User: How can a small protein grip a surface where acidic and basic side chains surround exposed leucines and prolines? My target is a bacterial MOSC domain-containing protein, and my design is a 64-residue minibinder.

Target: MNTETAAFVSAFATRAECDAALPYILDAPKDDVAIETLCFRPGYGERSFPERIQLSVARGIEGERWGVAPWLKLADGSGDPRIQVSILPKRIMDLCWRDRVNTPHPGDTMVADIDVTEDNMPVGTRLQIGSAVIEVSDKFNTACIKWKERYGGKSLRWLNHRPYRPLRLRGILCRVVQDGEIRATDRIRKQA

Starting binder: SAFSKMSEKELIELIAPIAEALEEAYDDSGGSSFSAKDPRMKDLAKSYDEIAKELIERYKKRKQ

Predicted starting complex, target first:
């Protein structure tokens, strides 16, 4: 068999592949999970994967882009706290991020294998992570043009599919409600 | 609906070609989300939405 017929690689996820993965995605653990990656974005296009980050109610992730150039602002021009921290489900990242050589990590604060659906984490759910506490906000995380550029338009349209909104396939956005430190070795736990 | 009588496997197998047809129509339109001009695509989009809703309802029940 020649290599032309055997080696078809680097295709973007199709919508059919995404829908087929949905049962697996929704079977993610509901609580008390490890952090897969901890990502820090001090400026546009900059990403690092530190061992720890500092969180504050007032400033979000210390030194991170939200404090200087937030993509969402309140009426007074200050950063909207609902977007200070993000969590991307690992199973979504693994489905969609196929060309890891030529495209960057999605840039979410944390990637973890956890169920972030509205049923599991209604708005106002608090998560203890290290000494910090974050709270799930009512800001829906819509996959944007950068997702399309990096991971393809088919997964973009799938993530933003209106009937799937309660599943929060693109992940969640949270505010900081207790100052603290998150280490890459910490776990994400719901507060009782 | 007829979808409520199908297994999860049958629903996944059914939604896949519908998803592919909708994506092909999207590509043919030059990337416009306005495929509503073709009545056959409108029916397929409706079917896609209905199957997706059935899958979601089943997953909600499983997650108690």
């Amino acid at each position: 068999m020649n290599t032309e017929t055997a080696a078809f690689v680097s295709a973007f996820a199709t919508r059919a592949e995404c829908d087929a993965a949905l049962p697996y995605i929704l079977d993610a653990p509901k609580d008390d999970v490890a952090i897969e990656t901890l990502c820090f974005r001090p400026g546009y296009g900059e990403r690092s994967f530190p061992e720890r980050i500092q969180l504050s109610v007032a400033r979000g992730i210390e030194g991170e882009r939200w404090g200087v150039a937030p993509w969402l602002k309140l009426a007074d021009g200050s950063g909207d706290p609902r977007i200070q921290v993000s969590i991307l489900p690992k199973r979504i990242m693994d489905l969609c991020w196929r060309d890891r050589v030529n495209t960057p990590h999605p840039g979410d604060t944390m990637v973890a294998d956890i169920d972030v659906t509205e049923d599991n984490m209604p708005v106002g759910t608090r998560l203890q992570i290290g000494s910090a506490v974050i709270e799930v906000s009512d800001k829906f995380n819509t996959a944007c043009i950068k997702w399309k550029e990096r991971y393809g338009g088919k997964s973009l349209r799938w993530l933003n599919h209106r009937p799937y909104r309660p599943l929060r396939l693109r992940g969640i956005l949270c505010r900081v409600v207790q100052d603290g430190e998150i280490r890459a070795t910490d776990r994400i736990r719901k507060q009782a | 609906s007829a979808f409520s009588k199908m297994s999860e496997k049958e629903l996944i197998e059914l939604i896949a070609p519908i998803a592919e047809a909708l994506e092909e129509a999207y590509d043919d339109s030059g990337g416009s989300s306005f495929s509503a001009k073709d009545p056959r695509m409108k029916d397929l989009a409706k079917s896609y939405d209905e199957i997706a809703k059935e899958l979601i309802e089943r997953y909600k029940k499983r997650k108690q």

Reply: It has to cover nonpolar patches while giving partners to the charged groups it shields from water. All structures and binding effects discussed here are computed predictions, not measurements.

User: Should I expect Ala52Trp/Lys53Val to boost binding?

Reply: No, expect a decline, so the starting design remains the current lead. In the binder's second helix, Ala52 rests against target Tyr164 and Lys53 against target Pro163. Tryptophan may be too bulky here, but the mutant cannot be placed reliably enough to tell.

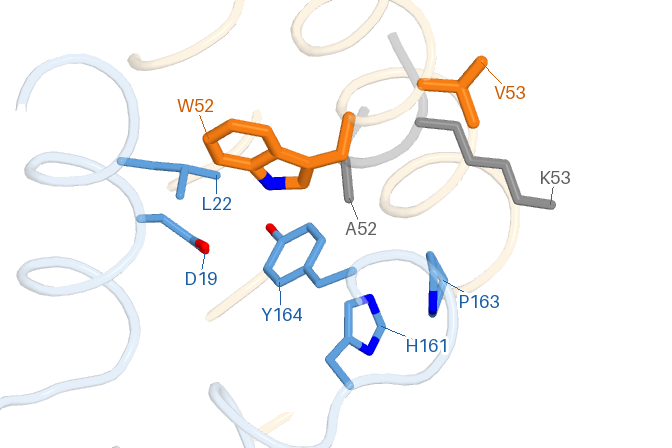
Ala52Trp/Lys53Val near target Pro163 and Tyr164, with old side chains gray, new ones orange and target residues blue. Each close-up shows one of several predicted models, with close polar atoms joined by dashes; the text follows the consensus of the predictions, so the two can differ.

User: Compared with the current lead, does Tyr48Leu/Arg62Lys bind better?

Reply: No, predicted binding declines. Binder Tyr48, in the second helix, hydrogen-bonds to target Arg15 and Asp19, while binder Arg62 only grazes the target. Leucine cannot make those bonds, a plausible cause, though the mutant's placement is uncertain.

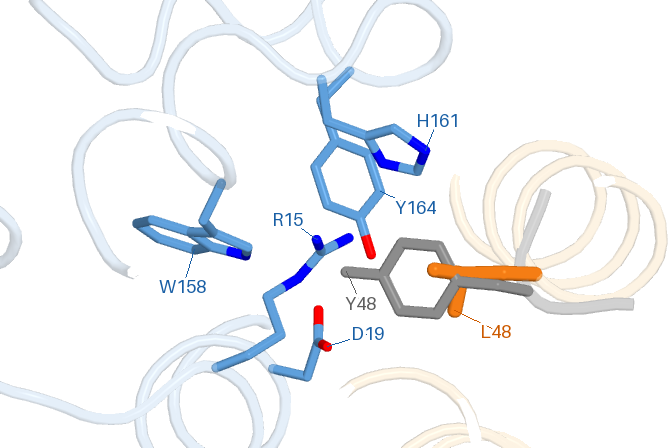
Tyr48Leu beside target Arg15, Asp19 and His161.

User: Which direction does binding move with Ala19Tyr/Glu20Gln/Arg62Ile?

Reply: Sharply downward, in the prediction. First-helix Ala19 and Glu20 lie against target Arg15 and Ala16, respectively. Tyrosine might crowd that spot, but no dependable arrangement emerges, and any of the swaps could contribute.

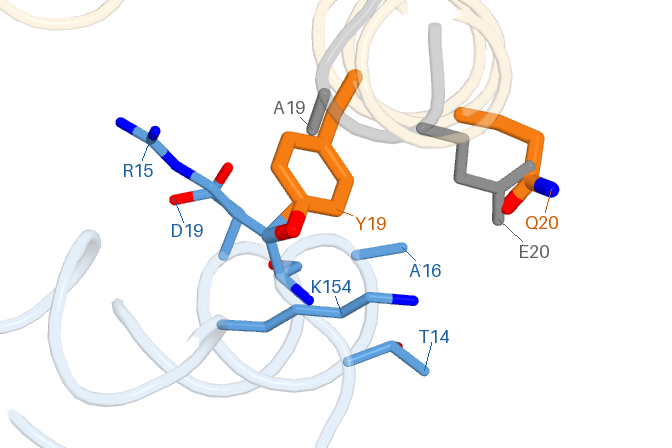
Ala19Tyr/Glu20Gln beside target Arg15 and Ala16.

User: Is Ile15Arg/Lys60Arg likely to strengthen binding?

Reply: Yes, a gain is predicted, and this becomes the current lead. The binder's new Arg15, in the first helix, adds a salt bridge to target Asp19. In the second, Arg60 bridges to target Asp119, which lysine scarcely reached. Either charge pair could outweigh the packing lost at binder Ile12 and Ala19.

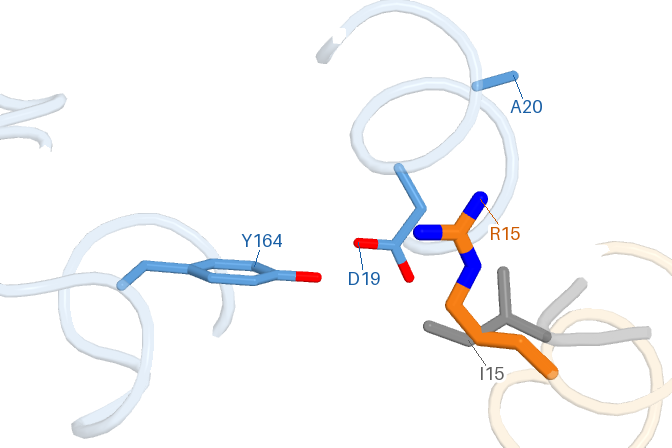
Ile15Arg beside target Asp19, Ala20 and Tyr164.

User: Does Arg15Pro/Tyr59Ile improve on the current lead?

Reply: Yes, modelled binding improves, and both swaps are kept. Proline gives up the bridge to target Asp19 and touches target Arg15. Second-helix Ile59 covers target Leu22 and Pro23, where tyrosine covered Pro23 and Leu26. Isoleucine plausibly suits that nonpolar patch, but the whole binder shifts and its Ile12 gains contacts, so the credit is unclear.

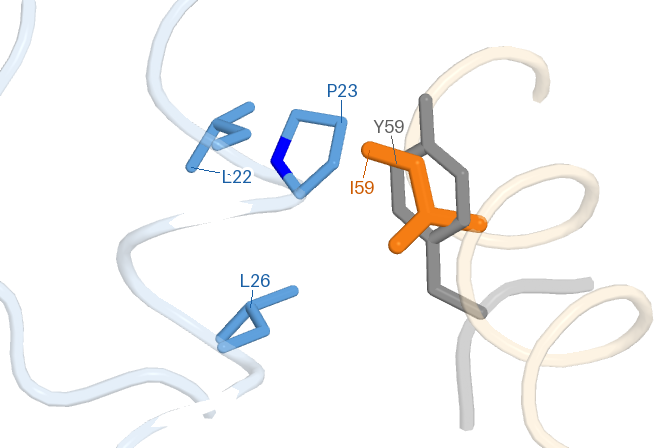
Tyr59Ile beside target Leu22, Pro23 and Leu26.

User: Which way does Ser33Tyr/Leu55Gln take binding?

Reply: Steeply down, by prediction. Binder Tyr33, in the loop, finds no lasting partner. Second-helix Leu55 sat against target Asp19 and Leu22, whereas glutamine only brushes the surface. A polar amide is probably a poor cover for the target's leucine.

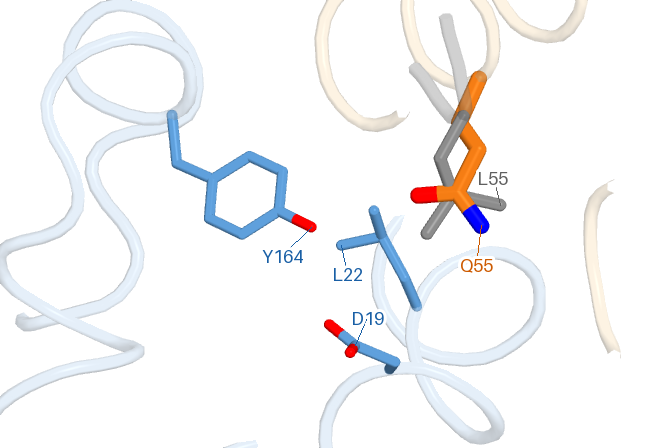
Leu55Gln beside target Asp19, Leu22 and Tyr164.

User: Should I expect a boost from Pro15Ile?

Reply: Yes, a boost is predicted, so the current lead regains its original Ile15. The binder shifts, position 15 moves from target Arg15 to Asp19, and binder Ala19 and Glu23 settle against target Arg15 again. Proline lacks the backbone hydrogen that helices use for bonding, so isoleucine may better support the first helix.

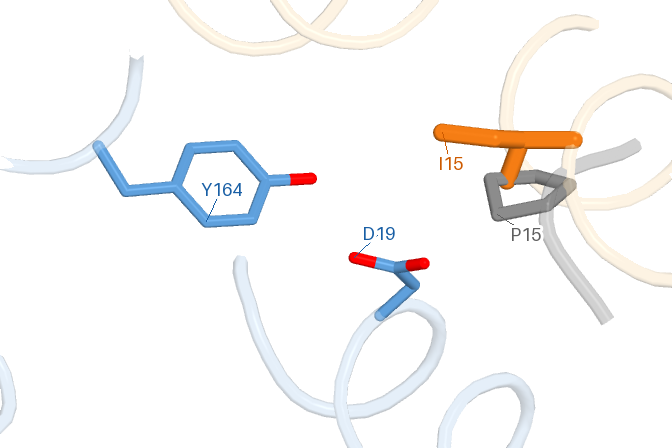
Pro15Ile near target Asp19 and Tyr164, with the old binder laid onto the new pose.

User: Against the current lead, is Ile12Gln/Glu23Asp/Tyr26Trp an improvement?

Reply: No, computed binding falls. All three sit in the first helix. Gln12 trades packing on target Ala20 for a hydrogen bond to the target's Asp19 backbone. Asp23 keeps the salt bridge to target Arg15 but loses the one to Arg157. Trp26 covers more surface but drops tyrosine's hydrogen bond to that same Arg157. Binder Tyr48 also loses its bond to target Arg15, so the polar losses may outweigh the gains.

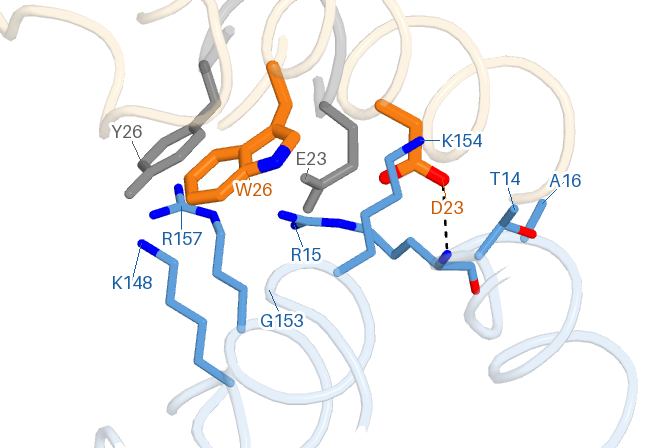
Glu23Asp/Tyr26Trp beside target Arg15, Lys154 and Arg157.

User: Where does binding go with Tyr48Arg/Arg60Tyr?

Reply: Far downward, as modelled. Binder Arg48 hydrogen-bonds to target His161, but forfeits tyrosine's bonds to target Arg15 and Asp19 and puts positive charge near that arginine. Binder Tyr60 touches target Leu167 instead of pairing with Asp119. Both swaps appear to spoil the electrostatic fit.

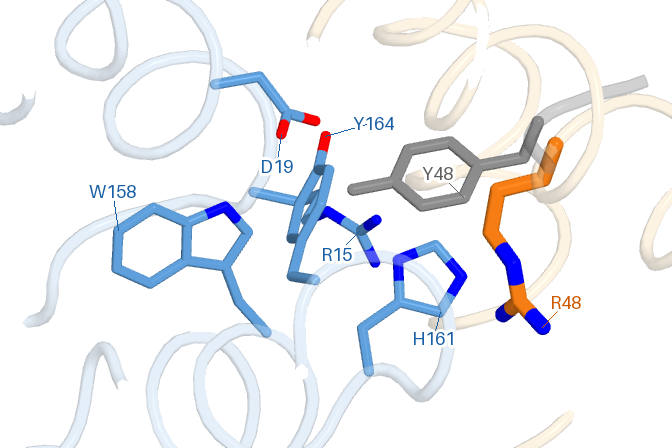
Tyr48Arg beside target Arg15, Asp19 and His161.

User: Should Tyr26Trp alone raise binding?

Reply: No, expect about the same, so Tyr26 stays. Tryptophan still lies against target Arg157 without the hydrogen bond. That suggests the bond is dispensable, and that this swap alone does not explain the decline with Ile12Gln/Glu23Asp/Tyr26Trp.

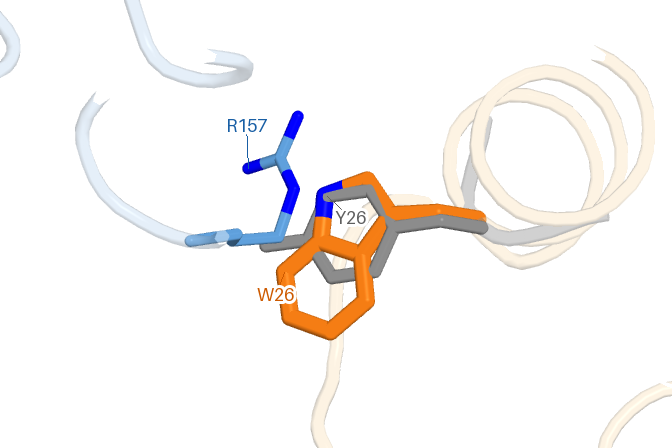
Tyr26Trp beside target Arg157.

User: Does Ala16Val/Ala52Ser/Lys63Arg bind better than the current lead?

Reply: Yes, predicted binding improves, and all three carry forward. First-helix Val16 reaches target Ala20, where alanine made little contact. Binder Ser52 stays against target Tyr164 and adds a hydrogen bond to His161. Near the binder's end, Arg63 keeps lysine's links to target Asp115 and the Leu26 backbone, adding hydrogen bonds with target Ala28 and Lys30 despite the latter's like charge. Each swap adds contact, so none can claim the gain alone.

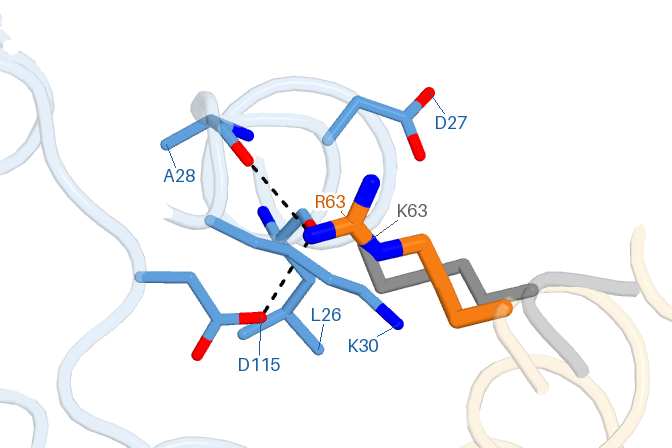
Lys63Arg beside target Leu26, Ala28, Lys30 and Asp115.

User: In which direction does Leu22Met/Glu23Asp/Ile56Val move binding?

Reply: Nowhere much; the prediction is flat and the current lead stands. First-helix Met22 touches target Arg15 as leucine did. Binder Asp23 exchanges its salt bridges for hydrogen bonds to the backbone of target Arg15 and Ala16. The shorter Val56, in the second helix, keeps target Tyr164 but loses Leu167. Gains and losses may cancel.

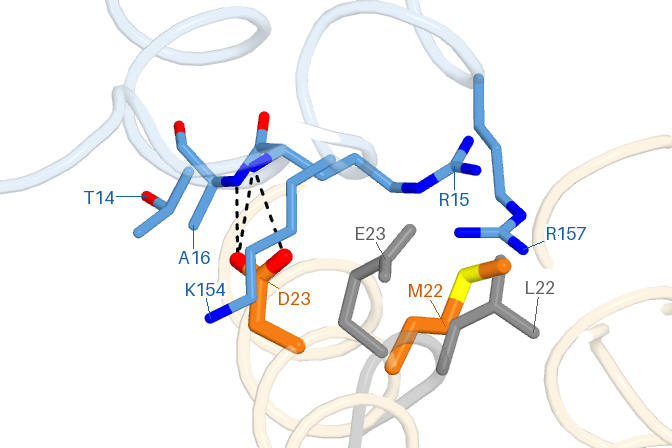
Leu22Met/Glu23Asp beside target Arg15, Ala16 and Arg157.

User: Would you expect Phe34Trp to help?

Reply: No, expect no real change, and Phe34 stays. Neither ring holds a consistent target contact from this binder loop, so the extra surface probably goes unused.

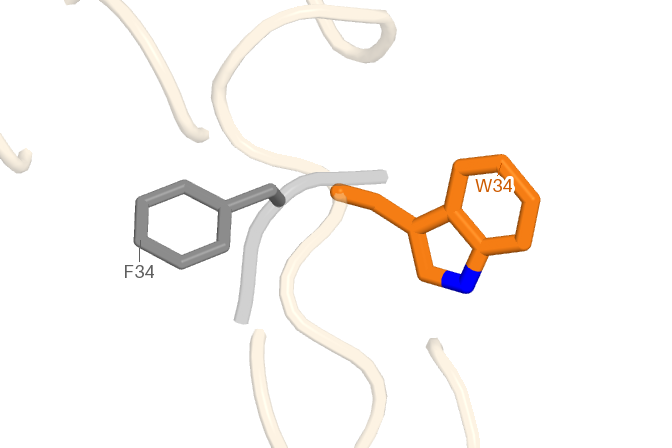
Phe34Trp, with no target residue close enough to draw.

User: Next to the current lead, does Ser52Thr/Ile56Tyr/Arg63Asp bind more tightly?

Reply: No, predicted binding is far weaker. Binder Thr52 preserves the bond to target His161, and binder Tyr56 leaves target Tyr164 for Pro166 while keeping Leu167. Asp63 loses arginine's entire network, including the bridge to target Asp115. A short, acidic side chain seems ill suited there, although its effect is not isolated.

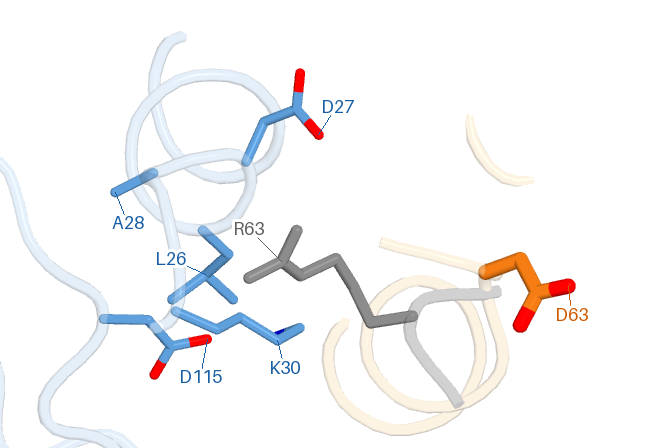
Arg63Asp beside target Asp27, Lys30 and Asp115.

User: How does binding move with Ile15Met/Glu23Ser/Arg62Gln?

Reply: Strongly downward, according to the prediction. Binder Met15 only skims target Asp19, binder Ser23 loses the bridges to target Arg15 and Arg157, and binder Gln62 loses arginine's bridge to target Asp27. Unlike aspartate earlier, serine gains no backbone bonds in return, which may contribute. Packing on target Leu22 and Pro23 also recedes.

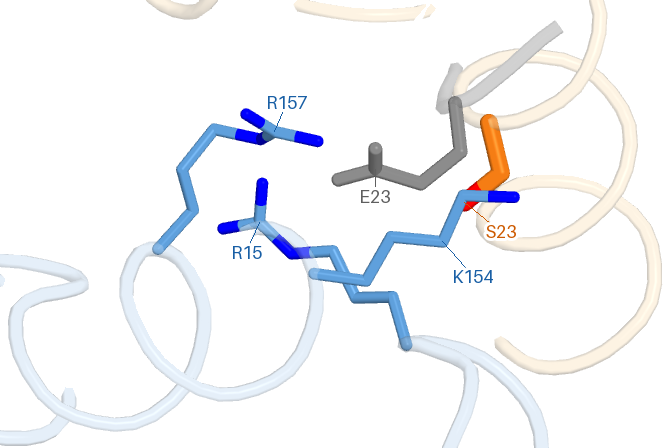
Glu23Ser beside target Arg15, Lys154 and Arg157.

User: Which design comes out best, and what does this target want?

Reply: The best carries Ala16Val/Ala52Ser/Tyr59Ile/Lys60Arg/Lys63Arg. It is predicted to bind far better than the start, with a confidently modelled interface.

Final binder: SAFSKMSEKELIELIVPIAEALEEAYDDSGGSSFSAKDPRMKDLAKSYDEISKELIERIRKRRQ

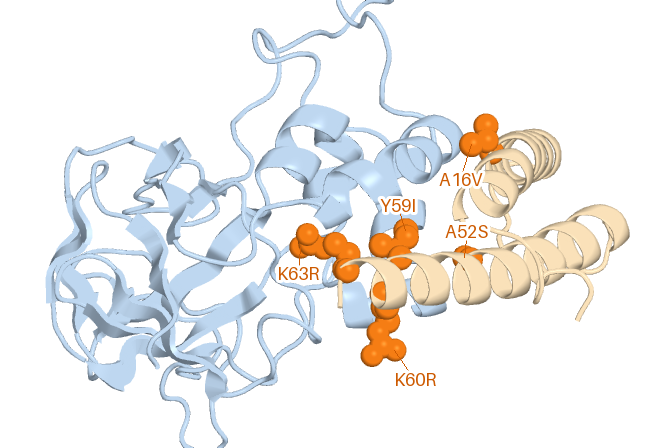
The final complex, with the target pale blue, the binder pale orange and side chains that differ from the start as orange spheres.

The predictions favor two helices combining aliphatic packing with matched polar groups. Binder Ile12, Leu55 and Ile59 cover the target's Leu22, Pro23 and Leu26 patch, binder Ile15 and Val16 meet target Asp19 and Ala20, and binder Ile56 meets target Tyr164 and Leu167.

For polar contacts, they favor binder Tyr48 bonding to target Arg15 and Asp19, and a small hydroxyl side chain at 52 facing target His161. An acid at binder position 23 suits the basic area around target Arg15, while binder arginines at 60, 62 and 63 pair with target Asp119, Asp27 and Asp115, respectively.

On the binder, they disfavor proline relative to isoleucine at 15, and show no benefit from tryptophan at 26 or 34. Judging from combined swaps only, they also argue against bulky rings at 19 or 52, a polar residue at 55, replacing Tyr48, and removing or reversing those paired charges.